# Substitutions in a minibinder against a TetR-type protein

Target, an HTH tetR-type domain-containing protein from Bacilli: MASDRKRQIISAAAQSFSAFGYKATTMEQIARLANVGKGTIYTFFKSKEELLDEIISSLIAQIKTEAEQAMDPSLPFSENVPRALYRILKFRQRHQLTAKLLQEVRSIGTAAVQEVLAKFDREMVRFIRCKIEAAVEKGEIRPCDSEITAFVMLKTYIALIVDWEKEHEPLSKEQIAELFTLYFLQGLSK

Starting minibinder, 64 residues: SVEFTQEDREWFTRLAELVIENGADIDDPEDLRNLRSAAAPYVGDEDLADDYLAELVATVRALQ

Folding the sequences together gives this model.
């Protein structure tokens, strides 16, 4: 019962942030949408930043699961990168609410929101780093600084799906996979 | 047509009241896209998301 009410509040928060924007949404509005008392919401969450953290933590877990489900342990890193990219891009299309929320919060300057975003980025880098380390261990890719490489891969992905689209047509998932292959698996030099 | 439960209709009423309170404009394409995105948990079927948006809009109009 308490865990069910907690899930209802989290769902209502995600819906409210999507419908009205993170800034405009209040704890009182979330409580109303969740059909819980104003005081009751505060027994579960002290602030909308805590709700944002919960939503982002769930998103992190889902992205990792989607990527892992697309990967085949019998295939090399070079095959699994585009497989994971295709799955993550499809997941993003299905979850436009959280994609839009992430984009909005990257522009918010408060320390609490920035810490939630930093957590997202740290967890994504750690996930990618672990995959790079496994690929180096298997001899599928050359030894490299796994932390820096993971950071660059994440930033490249974000730039292509967020910043590029500000002035250009969206790239297809095929185009994104080709760029990752070119930049990380082949290199520009002949 | 999608048949909505009583629980669904109560949810539509609560969300519609918030739409009105926040001043979201159901005739504005940007606001409609945001409201449709709020139905994203149902988007495993795009027809369901559109059905939910249509019912929400109807509920907003009925409350105004």
């Amino acid at each position: 019962m308490a865990s069910d009410r907690k899930r209802q509040i989290i769902s209502a928060a995600a819906q409210s942030f999507s419908a009205f924007g993170y800034k405009a949404t209040t704890m009182e509005q979330i409580a109303r949408l969740a059909n819980v008392g104003k005081g009751t919401i505060y027994t579960f969450f002290k602030s909308k930043e805590e709700l944002l953290d919960e939503i982002i933590s769930s998103l992190i877990a889902q992205i990792k699961t989607e990527a892992e489900q697309a990967m085949d342990p019998s295939l090399p890193f070079s095959e699994n990168v585009p497989r994971a990219l295709y799955r993550i891009l499809k997941f993003r299309q299905r979850h436009q609410l959280t994609a839009k929320l992430l984009q909005e919060v990257r522009s918010i300057g408060t320390a609490a929101v920035q810490e939630v975003l930093a957590k997202f980025d740290r967890e994504m880098v750690r996930f990618i780093r672990c995959k790079i380390e496994a690929a180096v261990e298997k001899g599928e890719i050359r030894p490299c600084d796994s932390e820096i490489t993971a950071f660059v891969m994440l930033k490249t992905y974000i730039a292509l799906i967020v910043d590029w689209e500000k002035e250009h047509e969206p790239l297809s998932k095929e185009q994104i996979a080709e760029l990752f292959t070119l930049y990380f698996l082949q290199g520009l030099s002949k | 047509s999608v048949e909505f439960t009583q629980e669904d209709r109560e949810w539509f009423t609560r969300l519609a009241e918030l739409v009105i309170e926040n001043g979201a404009d159901i005739d504005d394409p940007e606001d409609l896209r945001n409201l449709r995105s709020a139905a994203a948990p149902y988007v495993g079927d795009e027809d369901l998301a559109d059905d939910y948006l249509a019912e929400l809009v109807a509920t907003v109009r009925a409350l105004q």

The site on the target is mostly helical. Its Ala19, Phe20 and Leu33 offer nonpolar surface, accompanied by the polar Gln15, Gln29 and Asn35 and the positively charged Arg32 and Lys100. The binder faces this site with helices 1 and 2.

All structures and outcomes here are computed from models of the interface, and none is measured. Each variant is built on and compared with the reference, the best design so far, which is initially the starting sequence. Substitutions always refer to the binder.

1. p.Ala38Asn, in helix 2, is predicted to weaken binding greatly. In the reference, the alanine's methyl group rests against target Gln15 and Ala19. With asparagine, the binder cannot be placed reliably on the target. A larger, polar side chain probably fits poorly where the helices approach so closely.

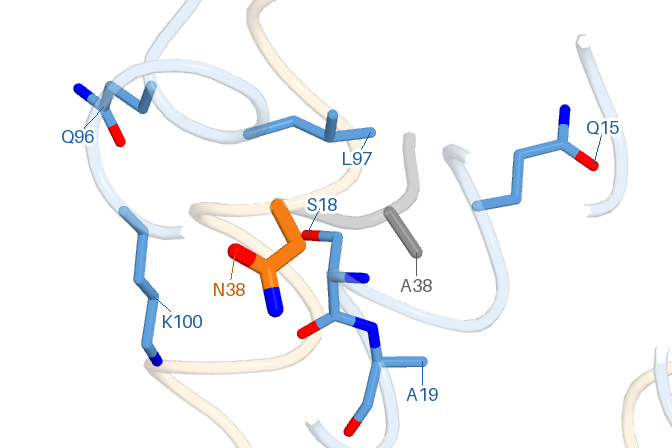
p.Ala38Asn overlaid on the reference pose, with the old side chain in gray, the new one in orange and target residues, including Gln15, Ser18 and Ala19, in blue. The close-ups each come from a single predicted structure, whose polar contacts are dashed; some don't hold up in repeat predictions, and the text doesn't count them.

2. Together, p.Trp11Thr in helix 1 and p.Ala38Tyr in helix 2 are predicted to weaken binding sharply. Binder Trp11 hydrogen-bonds to target Gln15 and lies against both that residue and Leu33. Threonine has far less reach, while tyrosine puts a bulky ring where a methyl group sat. The model finds no dependable arrangement, and either change could be responsible.

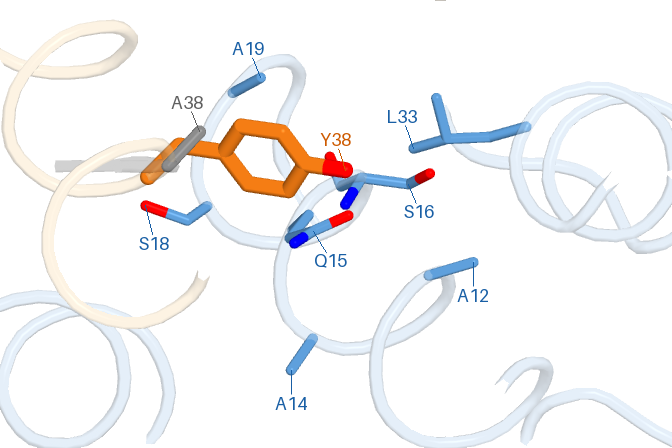
p.Ala38Tyr overlaid on the reference pose, near target Gln15, Ser18 and Ala19.

3. A large loss of predicted binding follows p.Asn34Ser in helix 2. The asparagine touches target Ala19 and hydrogen-bonds to target Lys100. Serine is also polar but may be too short to bridge the gap, although the variant's position is too uncertain to show its contacts.

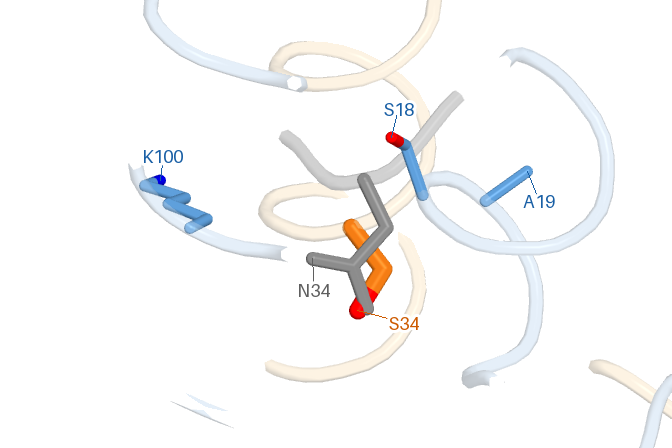
p.Asn34Ser beside target Ser18, Ala19 and Lys100.

4. Pairing p.Leu18Phe in helix 1 with p.Asn34Glu in helix 2 is predicted to weaken binding severely. Binder Leu18 nestles among target Phe20, Gln29 and Leu33, where a rigid ring may not fit. Glutamate could in principle pair with target Lys100, the asparagine's partner, but no trustworthy complex emerges to support this. The two effects cannot be separated.

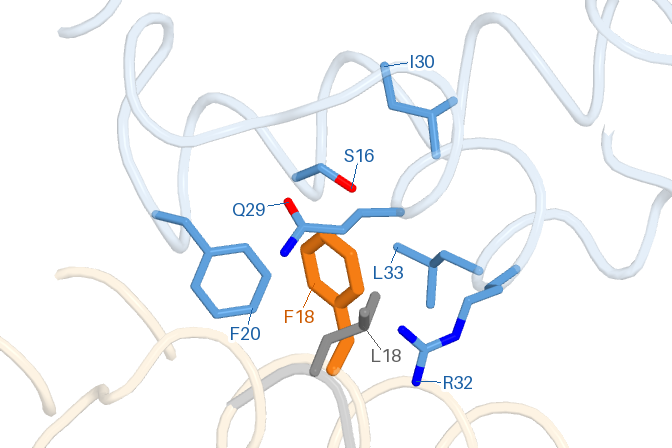
p.Leu18Phe superimposed on the reference pose, with target Phe20, Gln29, Arg32 and Leu33.

5. With p.Leu35Lys in helix 2, binding is predicted to be much weaker. The leucine only grazes target Ala19 and Phe20, yet replacing it leaves the binding mode unresolved. Lysine may bring a charge too close to this nonpolar patch, or disturb the packing of the binder's own helices.

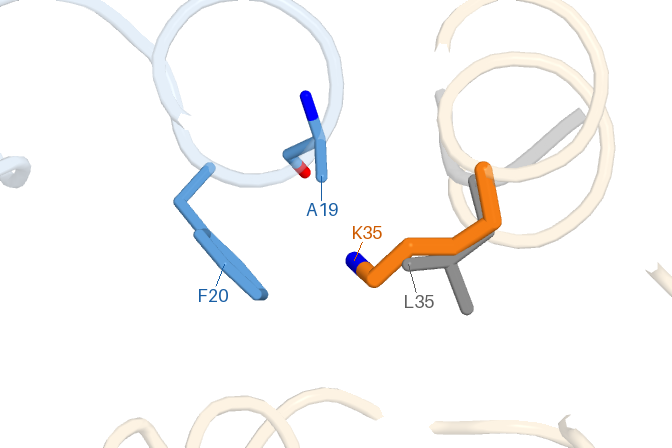
p.Leu35Lys overlaid on the reference pose, near target Ala19 and Phe20.

6. p.Trp11Asn, in helix 1, is predicted to weaken binding. Asparagine can donate a hydrogen bond, as tryptophan does to target Gln15, but it lacks the broad ring that also reaches target Leu33. The variant has no well-defined placement, which suggests that a small polar group cannot stand in for the indole.

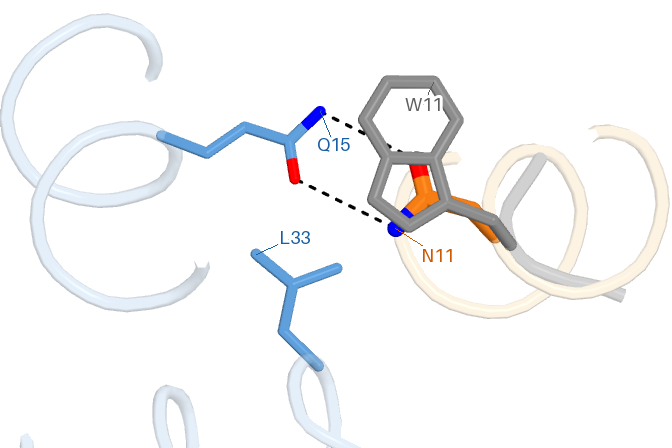
p.Trp11Asn with target Gln15 and Leu33.

7. p.Asn34Arg, in helix 2, leaves predicted binding about the same. The asparagine's contacts with target Ala19 and Lys100 give way to a hydrogen bond from arginine to the backbone of target Ser18. The new interaction plausibly offsets the lost ones. With no clear gain, the starting design remains the reference.

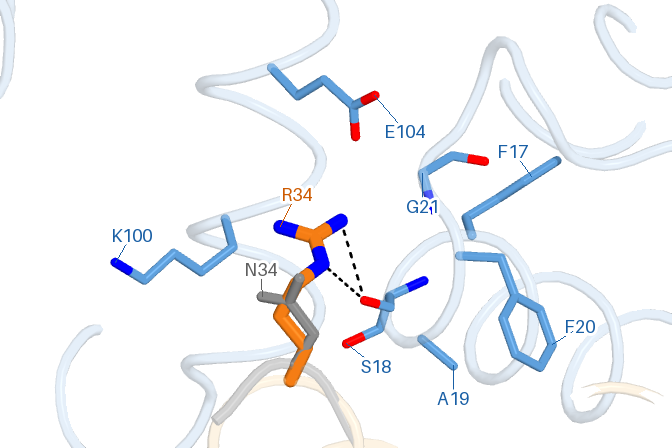
p.Asn34Arg among target residues including Ser18, Ala19, Lys100 and Glu104.

8. Predicted binding weakens greatly with p.Ala38Gln in helix 2. The alanine's close fit against target Gln15 and Ala19 is replaced by an uncertain docking. Glutamine is longer and more flexible than asparagine but also fares badly, reinforcing the inference that there is little room here.

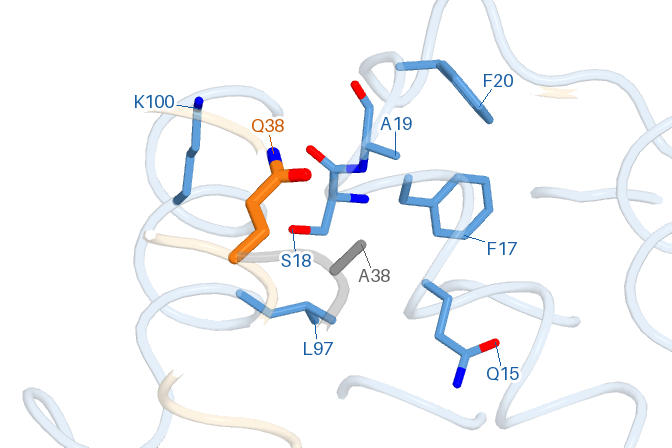
p.Ala38Gln superimposed on the reference pose, near target Gln15, Ser18, Ala19 and Leu97.

9. The helix 1 pair p.Arg14Val and p.Leu15Asp is predicted to weaken binding drastically. Binder Arg14 hydrogen-bonds to the backbone of target Arg32 and Leu33 and leans on target Leu33 and Asn35. Binder Leu15 covers target Phe20 and Leu33. Valine's side chain cannot make those hydrogen bonds, and aspartate is costly to bury against nonpolar groups. Either could explain why no reliable complex is modelled.

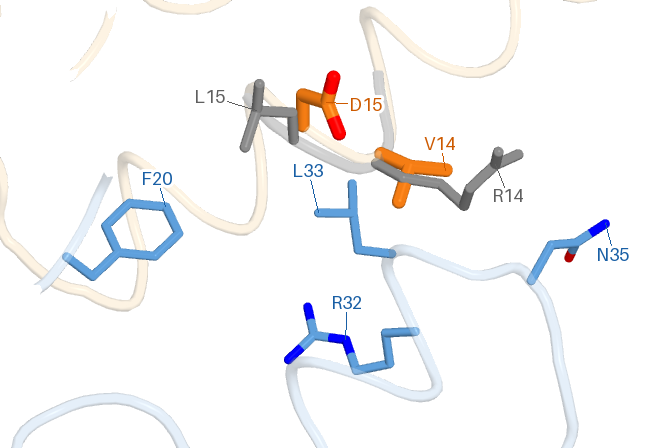
p.Arg14Val and p.Leu15Asp overlaid on the reference pose, with target Phe20, Arg32, Leu33 and Asn35.

10. p.Asp27Asn, in the loop between helices 1 and 2, is predicted to strengthen binding. Neither residue makes lasting contact with the target, so the contacts do not explain the gain. Removing a negative charge from an acidic stretch might help the loop position the helices. This variant becomes the reference.

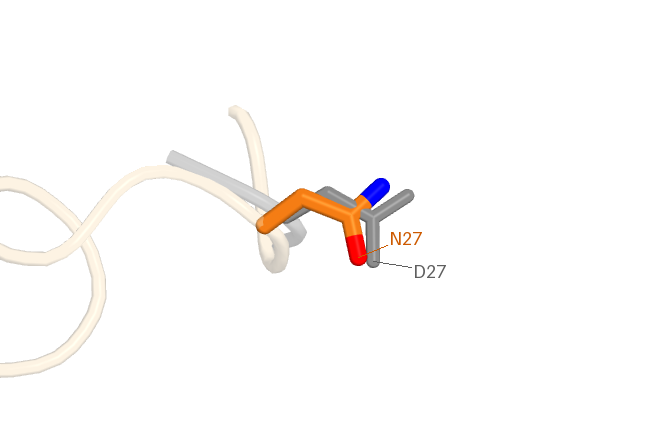
p.Asp27Asn, with no target residue near enough to be drawn.

11. Combining p.Leu18Trp in helix 1 with p.Tyr42Thr in helix 2 is predicted to weaken binding greatly. In the reference, binder Leu18 sits against target Phe20 and Gln29, while binder Tyr42 just brushes target Gln15. The variant cannot be positioned with confidence. Crowding by an aromatic ring at position 18 would fit both this result and variant 4, but each includes a second substitution.

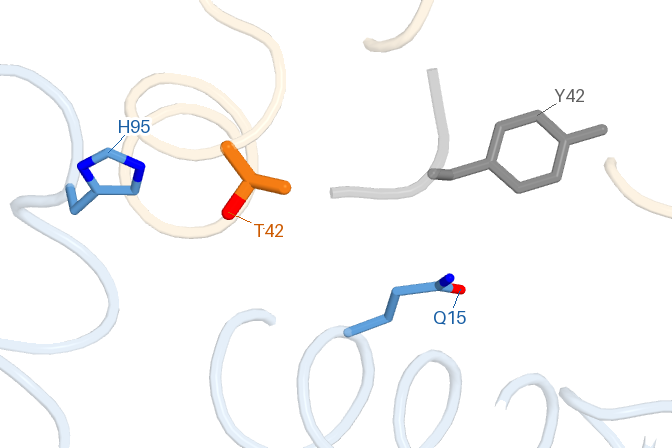
p.Tyr42Thr superimposed on the reference pose, with target Gln15 and His95.

12. For p.Arg14Trp in helix 1, the prediction is much weaker binding. Arginine's flexible chain lies along target Leu33 and Asn35, and its tip hydrogen-bonds to the backbone of target Arg32 and Leu33. Tryptophan yields no settled arrangement. Its stiff ring probably cannot reproduce those bonds, so size alone seems insufficient here.

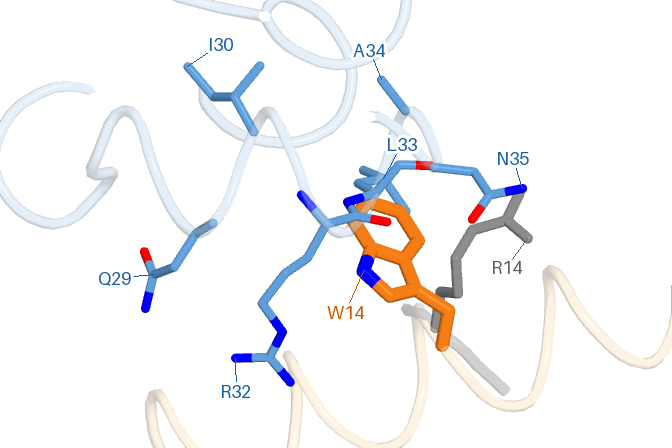
p.Arg14Trp overlaid on the reference pose, near target Arg32, Leu33 and Asn35.

13. Together, p.Leu15Met in helix 1 and p.Ser37Gly in helix 2 are predicted to strengthen binding. Methionine keeps the leucine's contacts with target Phe20 and Leu33, and glycine, like serine, only skims target Ser18 and Leu97. Elsewhere, binder Tyr42 settles against target Gln15, while binder Arg14 loses its packing against target Leu33. A more flexible nonpolar chain, or the extra room left by glycine, may let the surfaces fit more closely. Neither is tested alone, and both pass into the new reference.

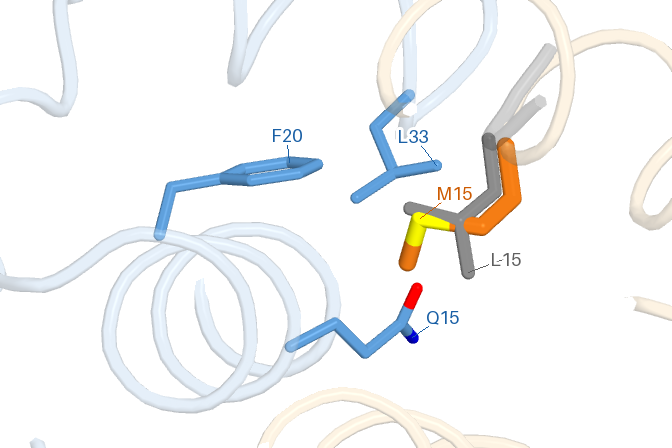
p.Leu15Met with target Gln15, Phe20 and Leu33.

14. The reversal p.Met15Leu in helix 1, made with p.Ala58Lys in helix 3, is predicted to weaken binding sharply. Leucine still meets target Phe20 and Leu33, and binder position 58 has no consistent target contact before or after. The differences lie elsewhere. Binder Trp11 gains contact with target Leu33 but loses its hydrogen bond to target Gln15, binder Leu18 parts from target Leu33, and binder Glu30 loses its salt bridge to target Lys100. These shifts suggest a less favorable seating, which either substitution might cause. The reference keeps Met15 and Ala58.

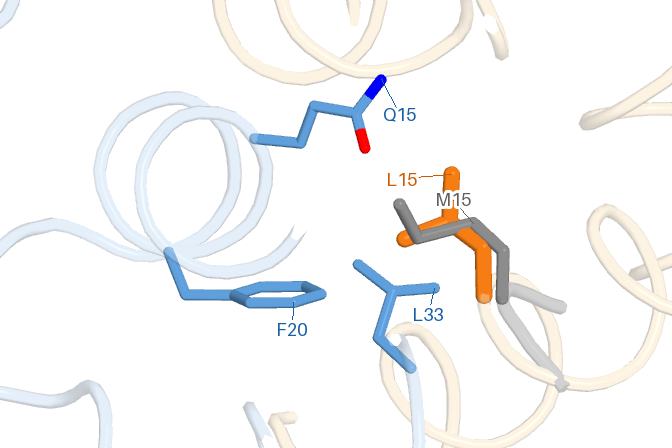
p.Met15Leu with target Gln15, Phe20 and Leu33.

15. With p.Pro41Ile in helix 2, binding is predicted to strengthen. Proline touches target Gln15, whereas isoleucine reaches target Ala14 as well. Binder Trp11 stops packing against target Gln15 but keeps its hydrogen bond. The branched side chain probably helps by covering more nonpolar surface, and removing proline may also make the helix more regular. The substitution is kept.

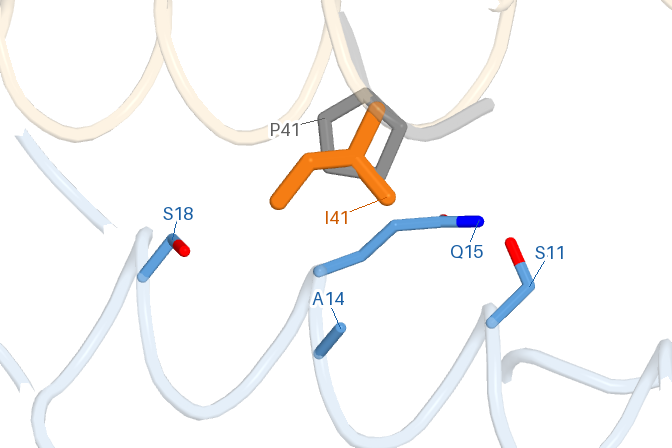
p.Pro41Ile beside target Ser11, Ala14, Gln15 and Ser18.

The best design overall is variant 15, which carries p.Leu15Met, p.Asp27Asn, p.Ser37Gly and p.Pro41Ile. It is predicted to bind far more strongly than the starting design, and its interface is modelled with confidence.

Final sequence: SVEFTQEDREWFTRMAELVIENGADINDPEDLRNLRGAAAIYVGDEDLADDYLAELVATVRALQ

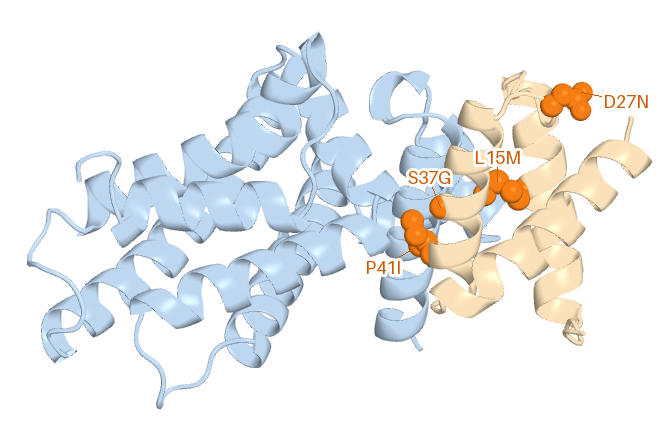
The whole final complex, with the target in pale blue, the binder in pale orange and side chains that differ from the start as orange spheres.

On helix 1, the predictions favor nonpolar, non-aromatic side chains over the target's hydrophobic patch. Binder Met15, Leu18 and Val19 gather around target Phe20, with the first two also reaching target Leu33. Polar contacts border this patch: binder Trp11 hydrogen-bonds to target Gln15, binder Arg14 to the backbone of target Arg32 and Leu33, and binder Asn22 to target Gln29. Binder Glu17 and Glu21 supply negative charge opposite target Arg32.

On helix 2, the predictions favor a small Ala38 against target Gln15 and Ala19, a nonpolar Leu35 beside target Ala19, and the larger Ile41 and Tyr42 around target Gln15. Binder Glu30 pairs with target Lys100, although binder Arg33 leaves a like charge nearby. Binder position 34 accepts asparagine or arginine, and asparagine is preferred to aspartate at loop position 27. The binder's Met15 and Gly37 are supported only as a pair.

The predictions argue against asparagine or glutamine at binder position 38, lysine at 35, serine at 34, asparagine at 11 and tryptophan at 14. Aromatic rings at 18 or 38 and aspartate at 15 also look unfavorable, though that evidence comes only from combined substitutions.